# Reshaping a nanobody against a Eubacteriales carrier domain

The surface our binder covers is a stretch of helices and connecting loops, where hydrophobic side chains lie among charged ones. It belongs to a carrier domain-containing protein from Eubacteriales, and the binder is a nanobody.

Here is the target: MELKDLIKVIERFIPDYRNSVTDETLLTDLGLSSLDMMILICEIEKIYKIDIDLTMLKNIKTVKDFYAAVIQ

And here is the starting binder: EVQLVESGGGVVQPGGSLRLSCVASRIPFNLYFMAWYRQTPGNQRDWLATITFSGQTRYADSVKGRFTVSRDNAKNTVYLQMNSLRPEDTALYYCRDNVRDYWGQGTLVTVSS

Structure prediction before any mutation:
């Protein structure tokens, strides 16, 4: 999975986002509730057939950080 | 494959109201983020409203206060209630989910005096 693929999935959850999502975008700027963020994570796991370590997510801030957690 | 069918469009006078429906064929519907868009000829599709899995709603400034998005998970349906319609709301209206990467046929709304 490449970073651009992750960004495309994220963008489907935030069609109201006025700017392009980049690797520097803050996850908090996505405007998702904690529950909605968990749904996004589950969808990524299903699409790419991966297991994301949820304990790593509590310390991440940007899309780049999230991608690093995904590809481990 | 998920299929979304838009309906409820029609012809109304300025100031009128319409309710659009978007019915999903895939289960489980309740895990989907849903959004409404509209398009006029020669222009890009404009985002209007989103309803998330948790029921959080967001609106474009151009429709805030006039349009309301809601969902009925038991019926696999998302609604767009459009009030105080204006001629500039004339467009083809589409719904989209967080899974599909293609568009349906849409439903036409015409606001004219």
């Amino acid at each position: 999975m490449e970073l651009k693929d992750l960004i495309k999935v994220i963008e489907r959850f935030i069609p109201d986002y006025r700017n392009s999502v980049t690797d520097e975008t803050l996850l908090t700027d996505l405007g998702l509730s904690s529950l909605d963020m968990m749904i996004l994570i589950c969808e990524i796991e299903k699409i790419y057939k991966i297991d994301i370590d949820l304990t790593m997510l509590k310390n991440i801030k940007t899309v780049k950080d999230f991608y690093a957690a995904v590809i481990q | 494959e998920v299929q979304l069918v838009e309906s409820g469009g029609g012809v109304v006078q300025p100031g009128g109201s319409l309710r659009l429906s978007c019915v999903a064929s895939r289960i489980p519907f309740n895990l989907y983020f849903m959004a409404w868009y509209r398009q006029t000829p020669g222009n890009q599709r404009d985002w209007l409203a989103t309803i998330t899995f948790s029921g959080q709603t967001r609106y474009a400034d151009s429709v805030k206060g006039r349009f309301t998005v809601s969902r009925d998970n038991a019926k696999n349906t998302v609604y767009l209630q459009m009030n105080s319609l204006r001629p500039e709301d004339t467009a083809l209206y589409y719904c989209r989910d967080n899974v599909r990467d293609y568009w349906g046929q849409g439903t036409l709304v015409t606001v004219s005096s």

Numbering runs sequentially along each chain, without an antibody scheme. Every structure is computed, and so is every verdict on whether binding rises, falls or holds. Each candidate makes one replacement in the best design so far, which we call the incumbent. The starting binder has no reliably modelled position on the target.

## R100Y

We begin in the binder's CDR3, trading an arginine with no established contacts for tyrosine. Upon R100Y, the complex is predicted to form less readily. The pose remains uncertain, and we keep arginine.

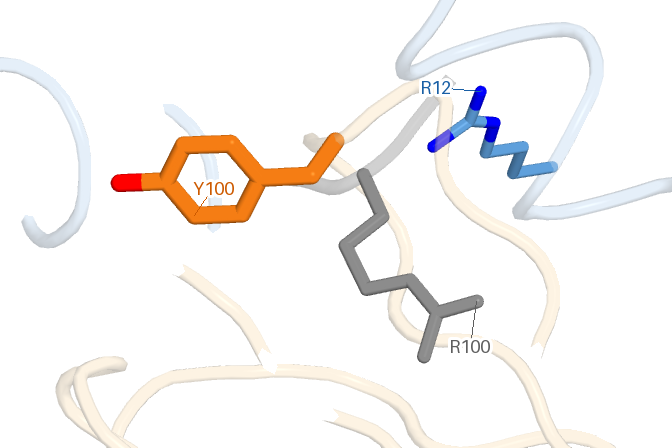
R100Y near target R12, with the old binder laid onto the new pose, the old side chain in gray, the new one in orange and the target in blue. In every panel, a dashed line is a polar contact in that particular model; the discussion ignores those that don't recur across predictions.

## V99K

Next door, V99, also without a known partner, becomes a long, positive lysine. V99K is expected to weaken binding. No dependable interface emerges to tell us why, and valine stays.

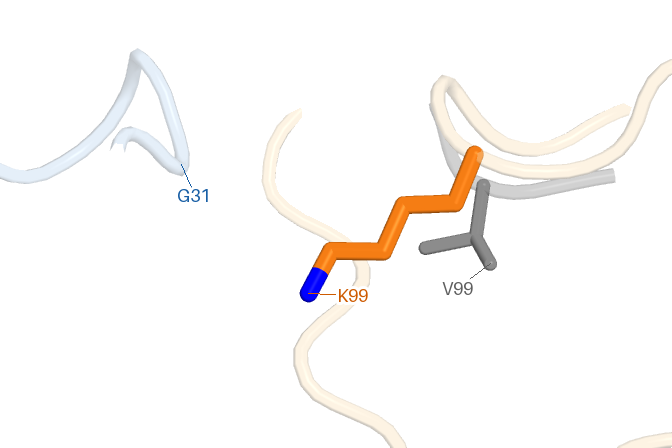
V99K near target G31, with the old binder laid onto the new pose.

## T50V

In CDR2, T50, whose contacts are unknown, swaps its hydroxyl for a methyl. The binder bearing T50V is predicted to engage the target less tightly than the incumbent does. Its placement is still unsettled, so we set it aside without an explanation.

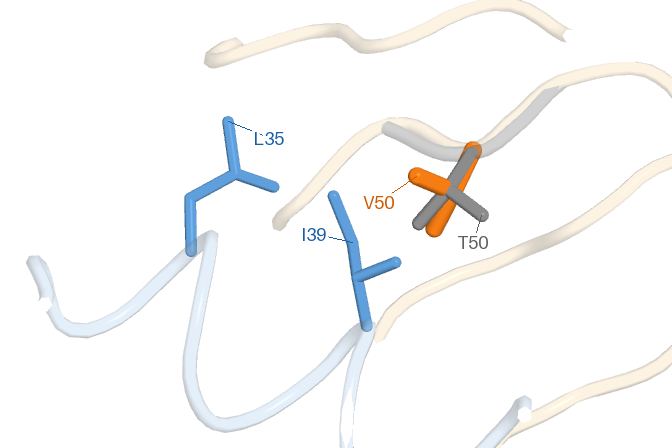
T50V near target L35 and I39, with the old binder superimposed on the new pose.

## F33R

The binder's F33, in CDR1, has no assigned contacts, and here its ring gives way to a charged arginine. Predicted affinity is lower than the incumbent's. Docking stays ambiguous, and the ring is retained.

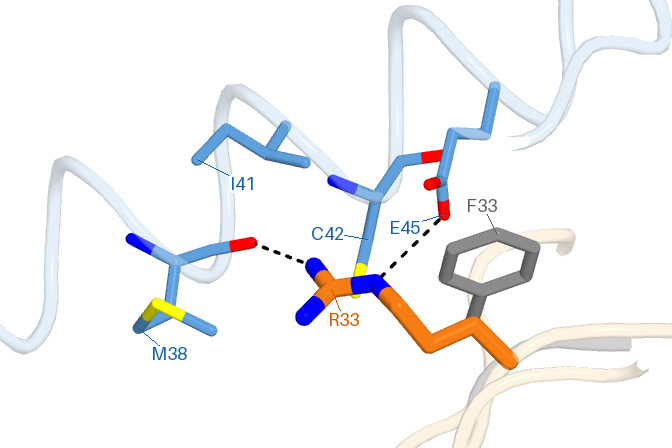
F33R near target M38, I41, C42 and E45, with the old binder overlaid on the new pose.

## V99Q

Back at V99, still without a defined partner, we see a neutral, polar glutamine. With V99Q, the modelled complex forms less readily. There is no pose to trust, but this setback and lysine's suggest that the position prefers something compact or hydrophobic. Valine remains.

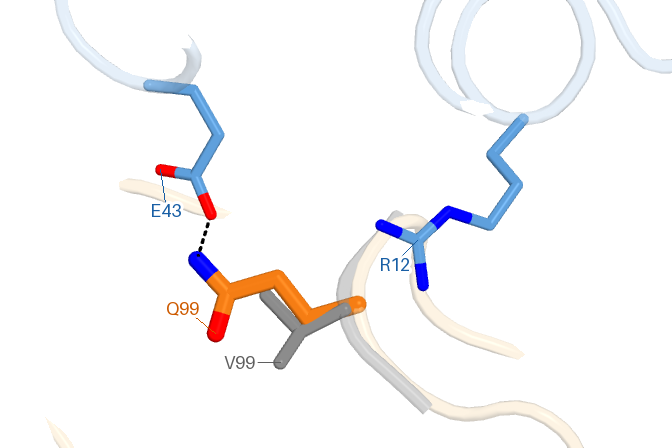
V99Q with target R12 and E43.

## F33Y

This candidate adds a hydroxyl to the binder's F33, whose surroundings remain undefined. F33Y is expected to weaken binding. The pose is unresolved, though aromatic character alone does not seem to suffice, and the incumbent stands.

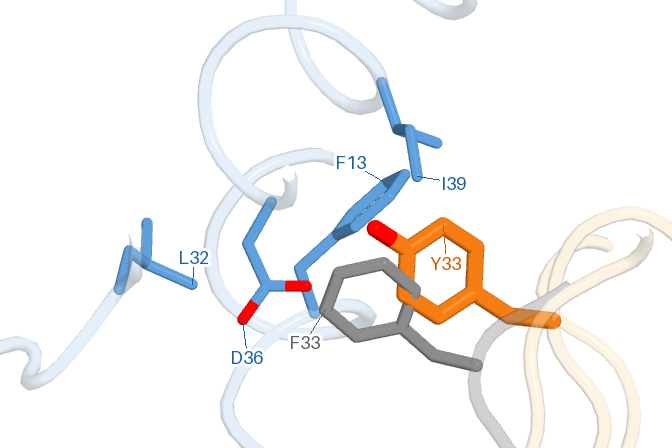
F33Y with target F13, L32, D36 and I39.

## F33G

Now the same ring, with its contacts still unknown, is removed altogether. The binder bearing F33G is predicted to hold the target less tightly, and we drop it. Although no firm pose appears, the results for arginine, tyrosine and glycine together suggest a need for nonpolar bulk.

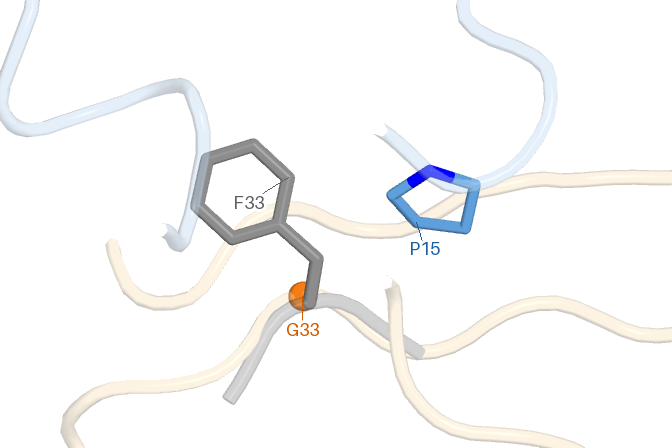
F33G near target P15, with the old binder laid onto the new pose.

## R100F

R100, as yet unplaced against the target, becomes phenylalanine. This variant's computed affinity falls below the incumbent's, again without a clear pose. Both aromatic replacements remove a positive charge, which may be their shared cost, so arginine stays.

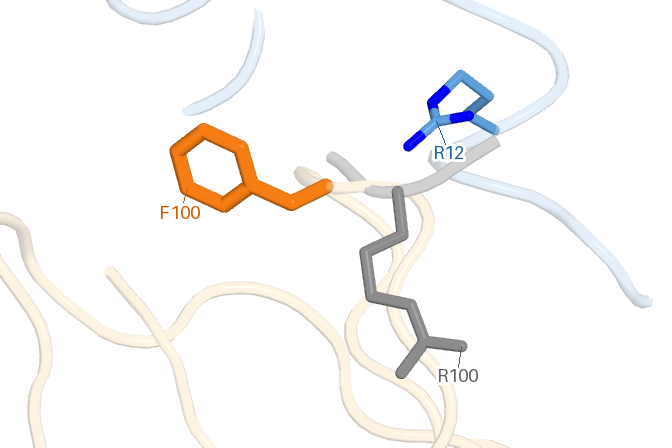
R100F with target R12.

## F53S

In CDR2, F53 has no identifiable partner and shrinks to serine. Upon F53S, the complex is predicted to form about as readily. A tie between two uncertainly placed binders says little about the ring, and we keep it.

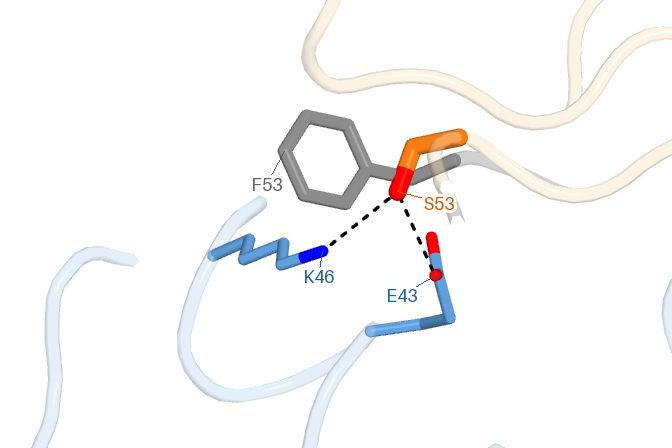
F53S near target E43 and K46, with the old binder overlaid on the new pose.

## S54Q

Its neighbour S54, likewise without established contacts, lengthens to glutamine. S54Q is expected to weaken binding. The model offers no secure interface to account for this, and serine stays.

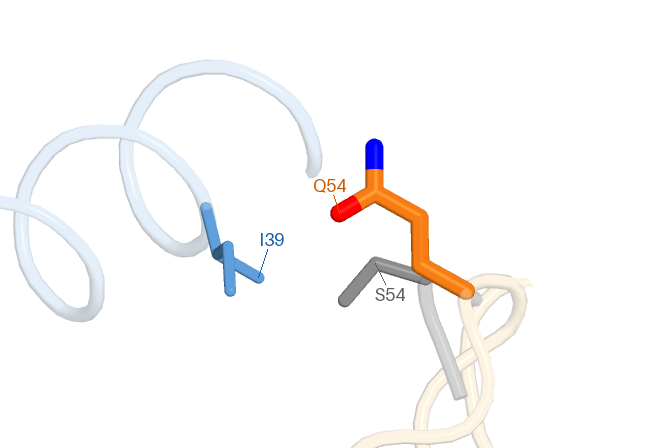
S54Q near target I39, with the old binder laid onto the new pose.

## A35L

At the end of CDR1, the binder's A35, with no known target contact, grows into leucine. The A35L binder is predicted to engage less tightly than the incumbent. Crowding within the nanobody is conceivable, but the pose is too uncertain to explain anything. We keep alanine.

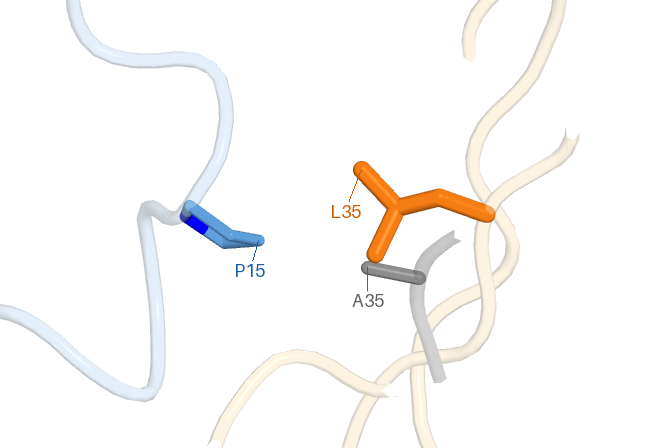
A35L with target P15.

## S54R

We return to S54, its partners still undetermined, with arginine. Predicted affinity drops, and the candidate is discarded. Its placement is doubtful, but arginine and glutamine are both long, so size may be the difficulty.

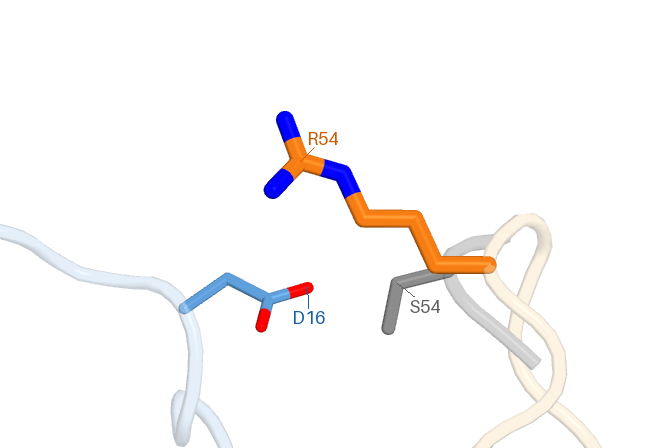
S54R near target D16, with the old binder superimposed on the new pose.

## S54A

This time the unplaced S54 simply loses its hydroxyl. With S54A, the modelled complex forms about as readily. The pose is no clearer, yet the tie fits a preference for small residues. The starting binder remains our incumbent.

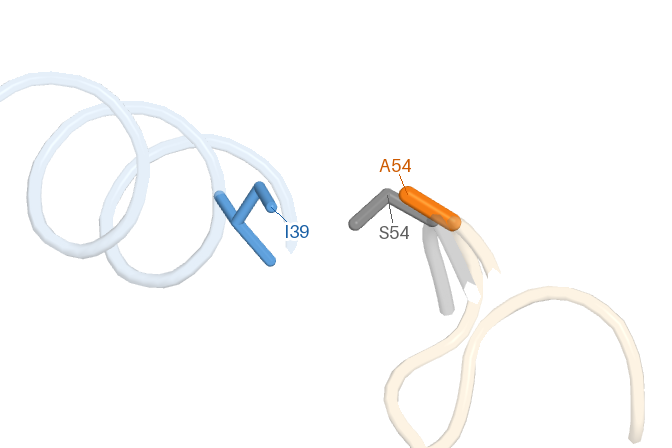
S54A near target I39, with the old binder laid onto the new pose.

## T52G

Also in CDR2, T52, with no contacts we can name, becomes glycine. T52G is expected to weaken binding. Glycine might loosen the loop, though we have no reliable pose to check, and threonine stays.

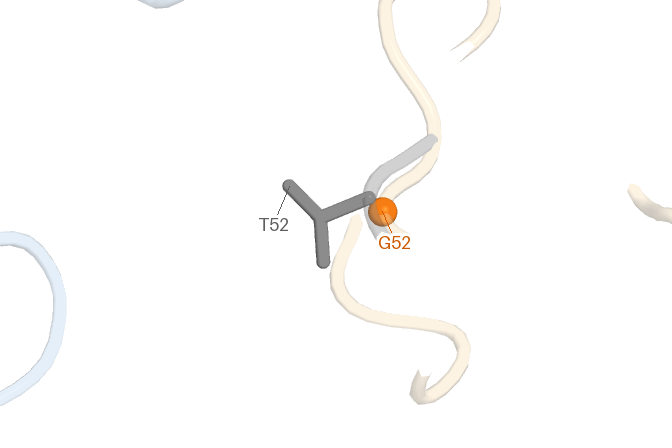
T52G, with the old binder laid onto the new pose and no target residue close enough to draw.

## N98L

In CDR3, N98, which has no defined partner, becomes leucine, similar in size but nonpolar. The binder bearing N98L is predicted to engage the target far more tightly, and it becomes the incumbent.

Now we have a pose to read. L98 rests against the target's F13 and P15, while its backbone hydrogen-bonds to target R12. An asparagine amide is costly to bury against such nonpolar rings, whereas leucine gains by shedding water. That likely gives the loop an anchor and helps the whole binder settle.

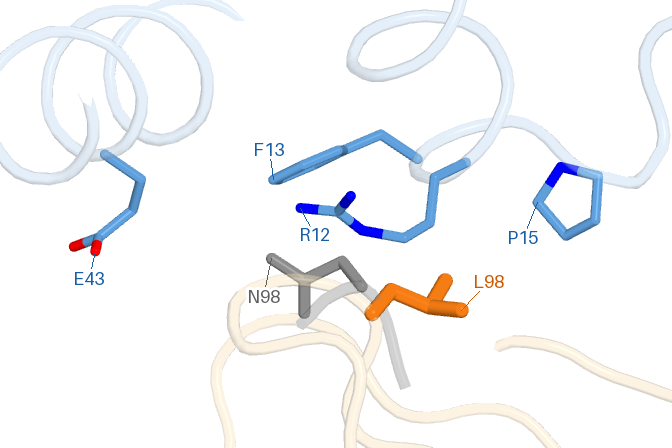
N98L with target R12, F13, P15 and E43.

## Q56R

With L98 in place, we turn to Q56 in CDR2, which hydrogen-bonds to the backbone of target G31, and replace it with arginine. Predicted affinity is far higher than the incumbent's, so R56 is carried forward alongside L98.

Arginine keeps the bond to G31 and also lies against target S33. Other contacts shift too. The binder's F33 reaches target L40, and its T52 meets target L32. Binder R58 trades a backbone hydrogen bond at target G31 for one at D29 and stops packing against D16, while L98 lets go of P15. The gain probably reflects this broader reseating, perhaps helped by added positive charge near the target's aspartates.

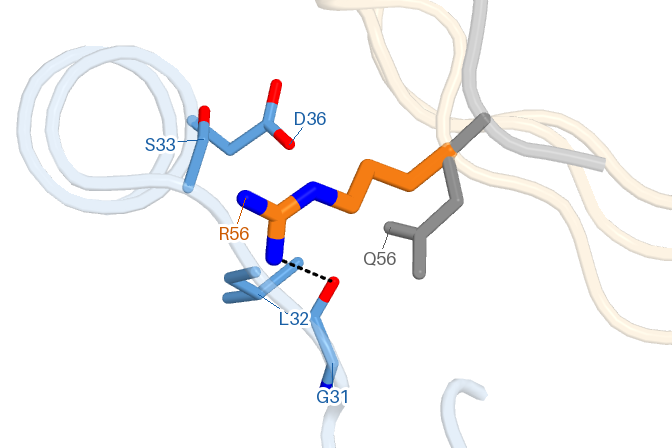
Q56R with target G31, L32, S33 and D36.

## S54G

In this incumbent, S54 hydrogen-bonds to target S33 and D36, and its backbone also bonds to D36. We replace it with glycine. Upon S54G, the complex is predicted to form about as readily, so serine stays.

The side-chain bonds vanish, as does the contact between binder V99 and target F13, but the backbone bond to D36 survives. The hydroxyl's exposed bonds may be worth little more than bonds to water. That agrees with the earlier results, when alanine was tolerated and longer residues were not.

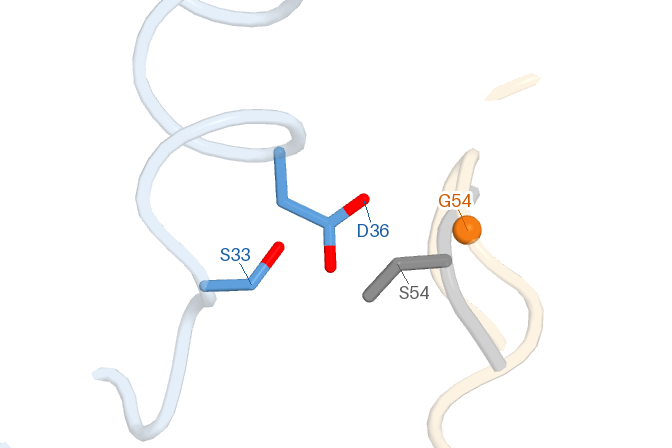
S54G with target S33 and D36.

## Y32M

In CDR1, the binder's Y32 sits against target I39 and E43, and here it becomes a flexible methionine. Y32M is expected to weaken binding greatly, and tyrosine is kept.

Methionine finds no lasting hold on the target. The binder's F33 also loses target I39 and L40, and T52 loses target L32, although V99 picks up target E43. The broad, rigid ring probably braces the binder against this helix, supporting contacts beyond its own.

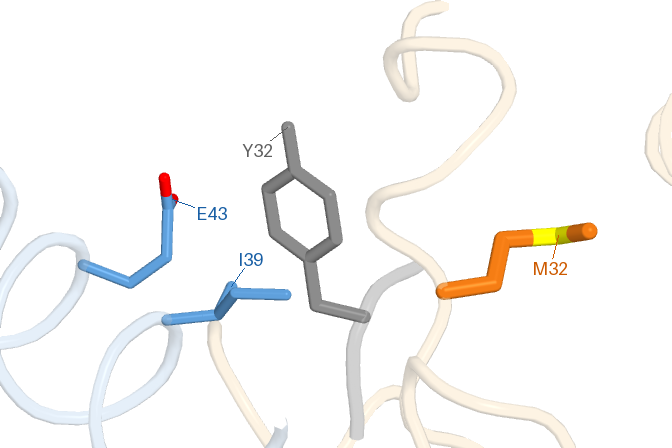
Y32M with target I39 and E43.

## What this target wants

The best design is Q56R+N98L, predicted to bind far better than the start, with a confidently modelled interface.

Its sequence is: EVQLVESGGGVVQPGGSLRLSCVASRIPFNLYFMAWYRQTPGNQRDWLATITFSGRTRYADSVKGRFTVSRDNAKNTVYLQMNSLRPEDTALYYCRDLVRDYWGQGTLVTVSS

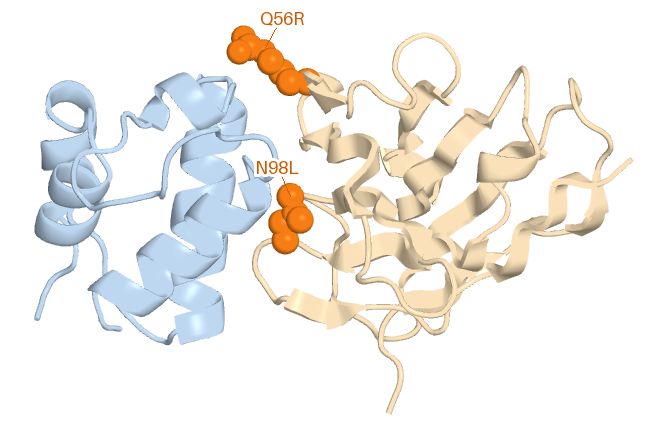
The whole final complex, with the target in pale blue, the binder in pale orange and the side chains changed by Q56R+N98L as orange spheres.

The predictions favor a hydrophobic centre. The binder's Y32 and F33 cover target I39, with F33 also reaching F13 and L40. Binder L98 and V99 gather on target F13 and hydrogen-bond through their backbones to R12. Binder F53 against target L35 and I39, and framework W47 against P15 and D16, extend the surface, though their value is not established.

Around that centre, the predictions favor polar partners. In CDR2, that means arginine at 56 for the target's G31 and S33, threonine at 52 for D36, and a small residue at 54 whose backbone can also bond to D36. Binder R58, R100 and D101 form salt bridges with target D16, E43 and R12, respectively. The charge match is imperfect, since binder R96 lies near target R12, and R100 near K46.

The clearest predicted penalties come from a polar asparagine at binder position 98 and methionine in place of the ring at 32. More tentatively, because these were compared without a settled pose, the predictions favor leaving binder F33, A35, T50 and T52 alone and avoiding long side chains at 54, long polar ones at 99 and aromatics at 100.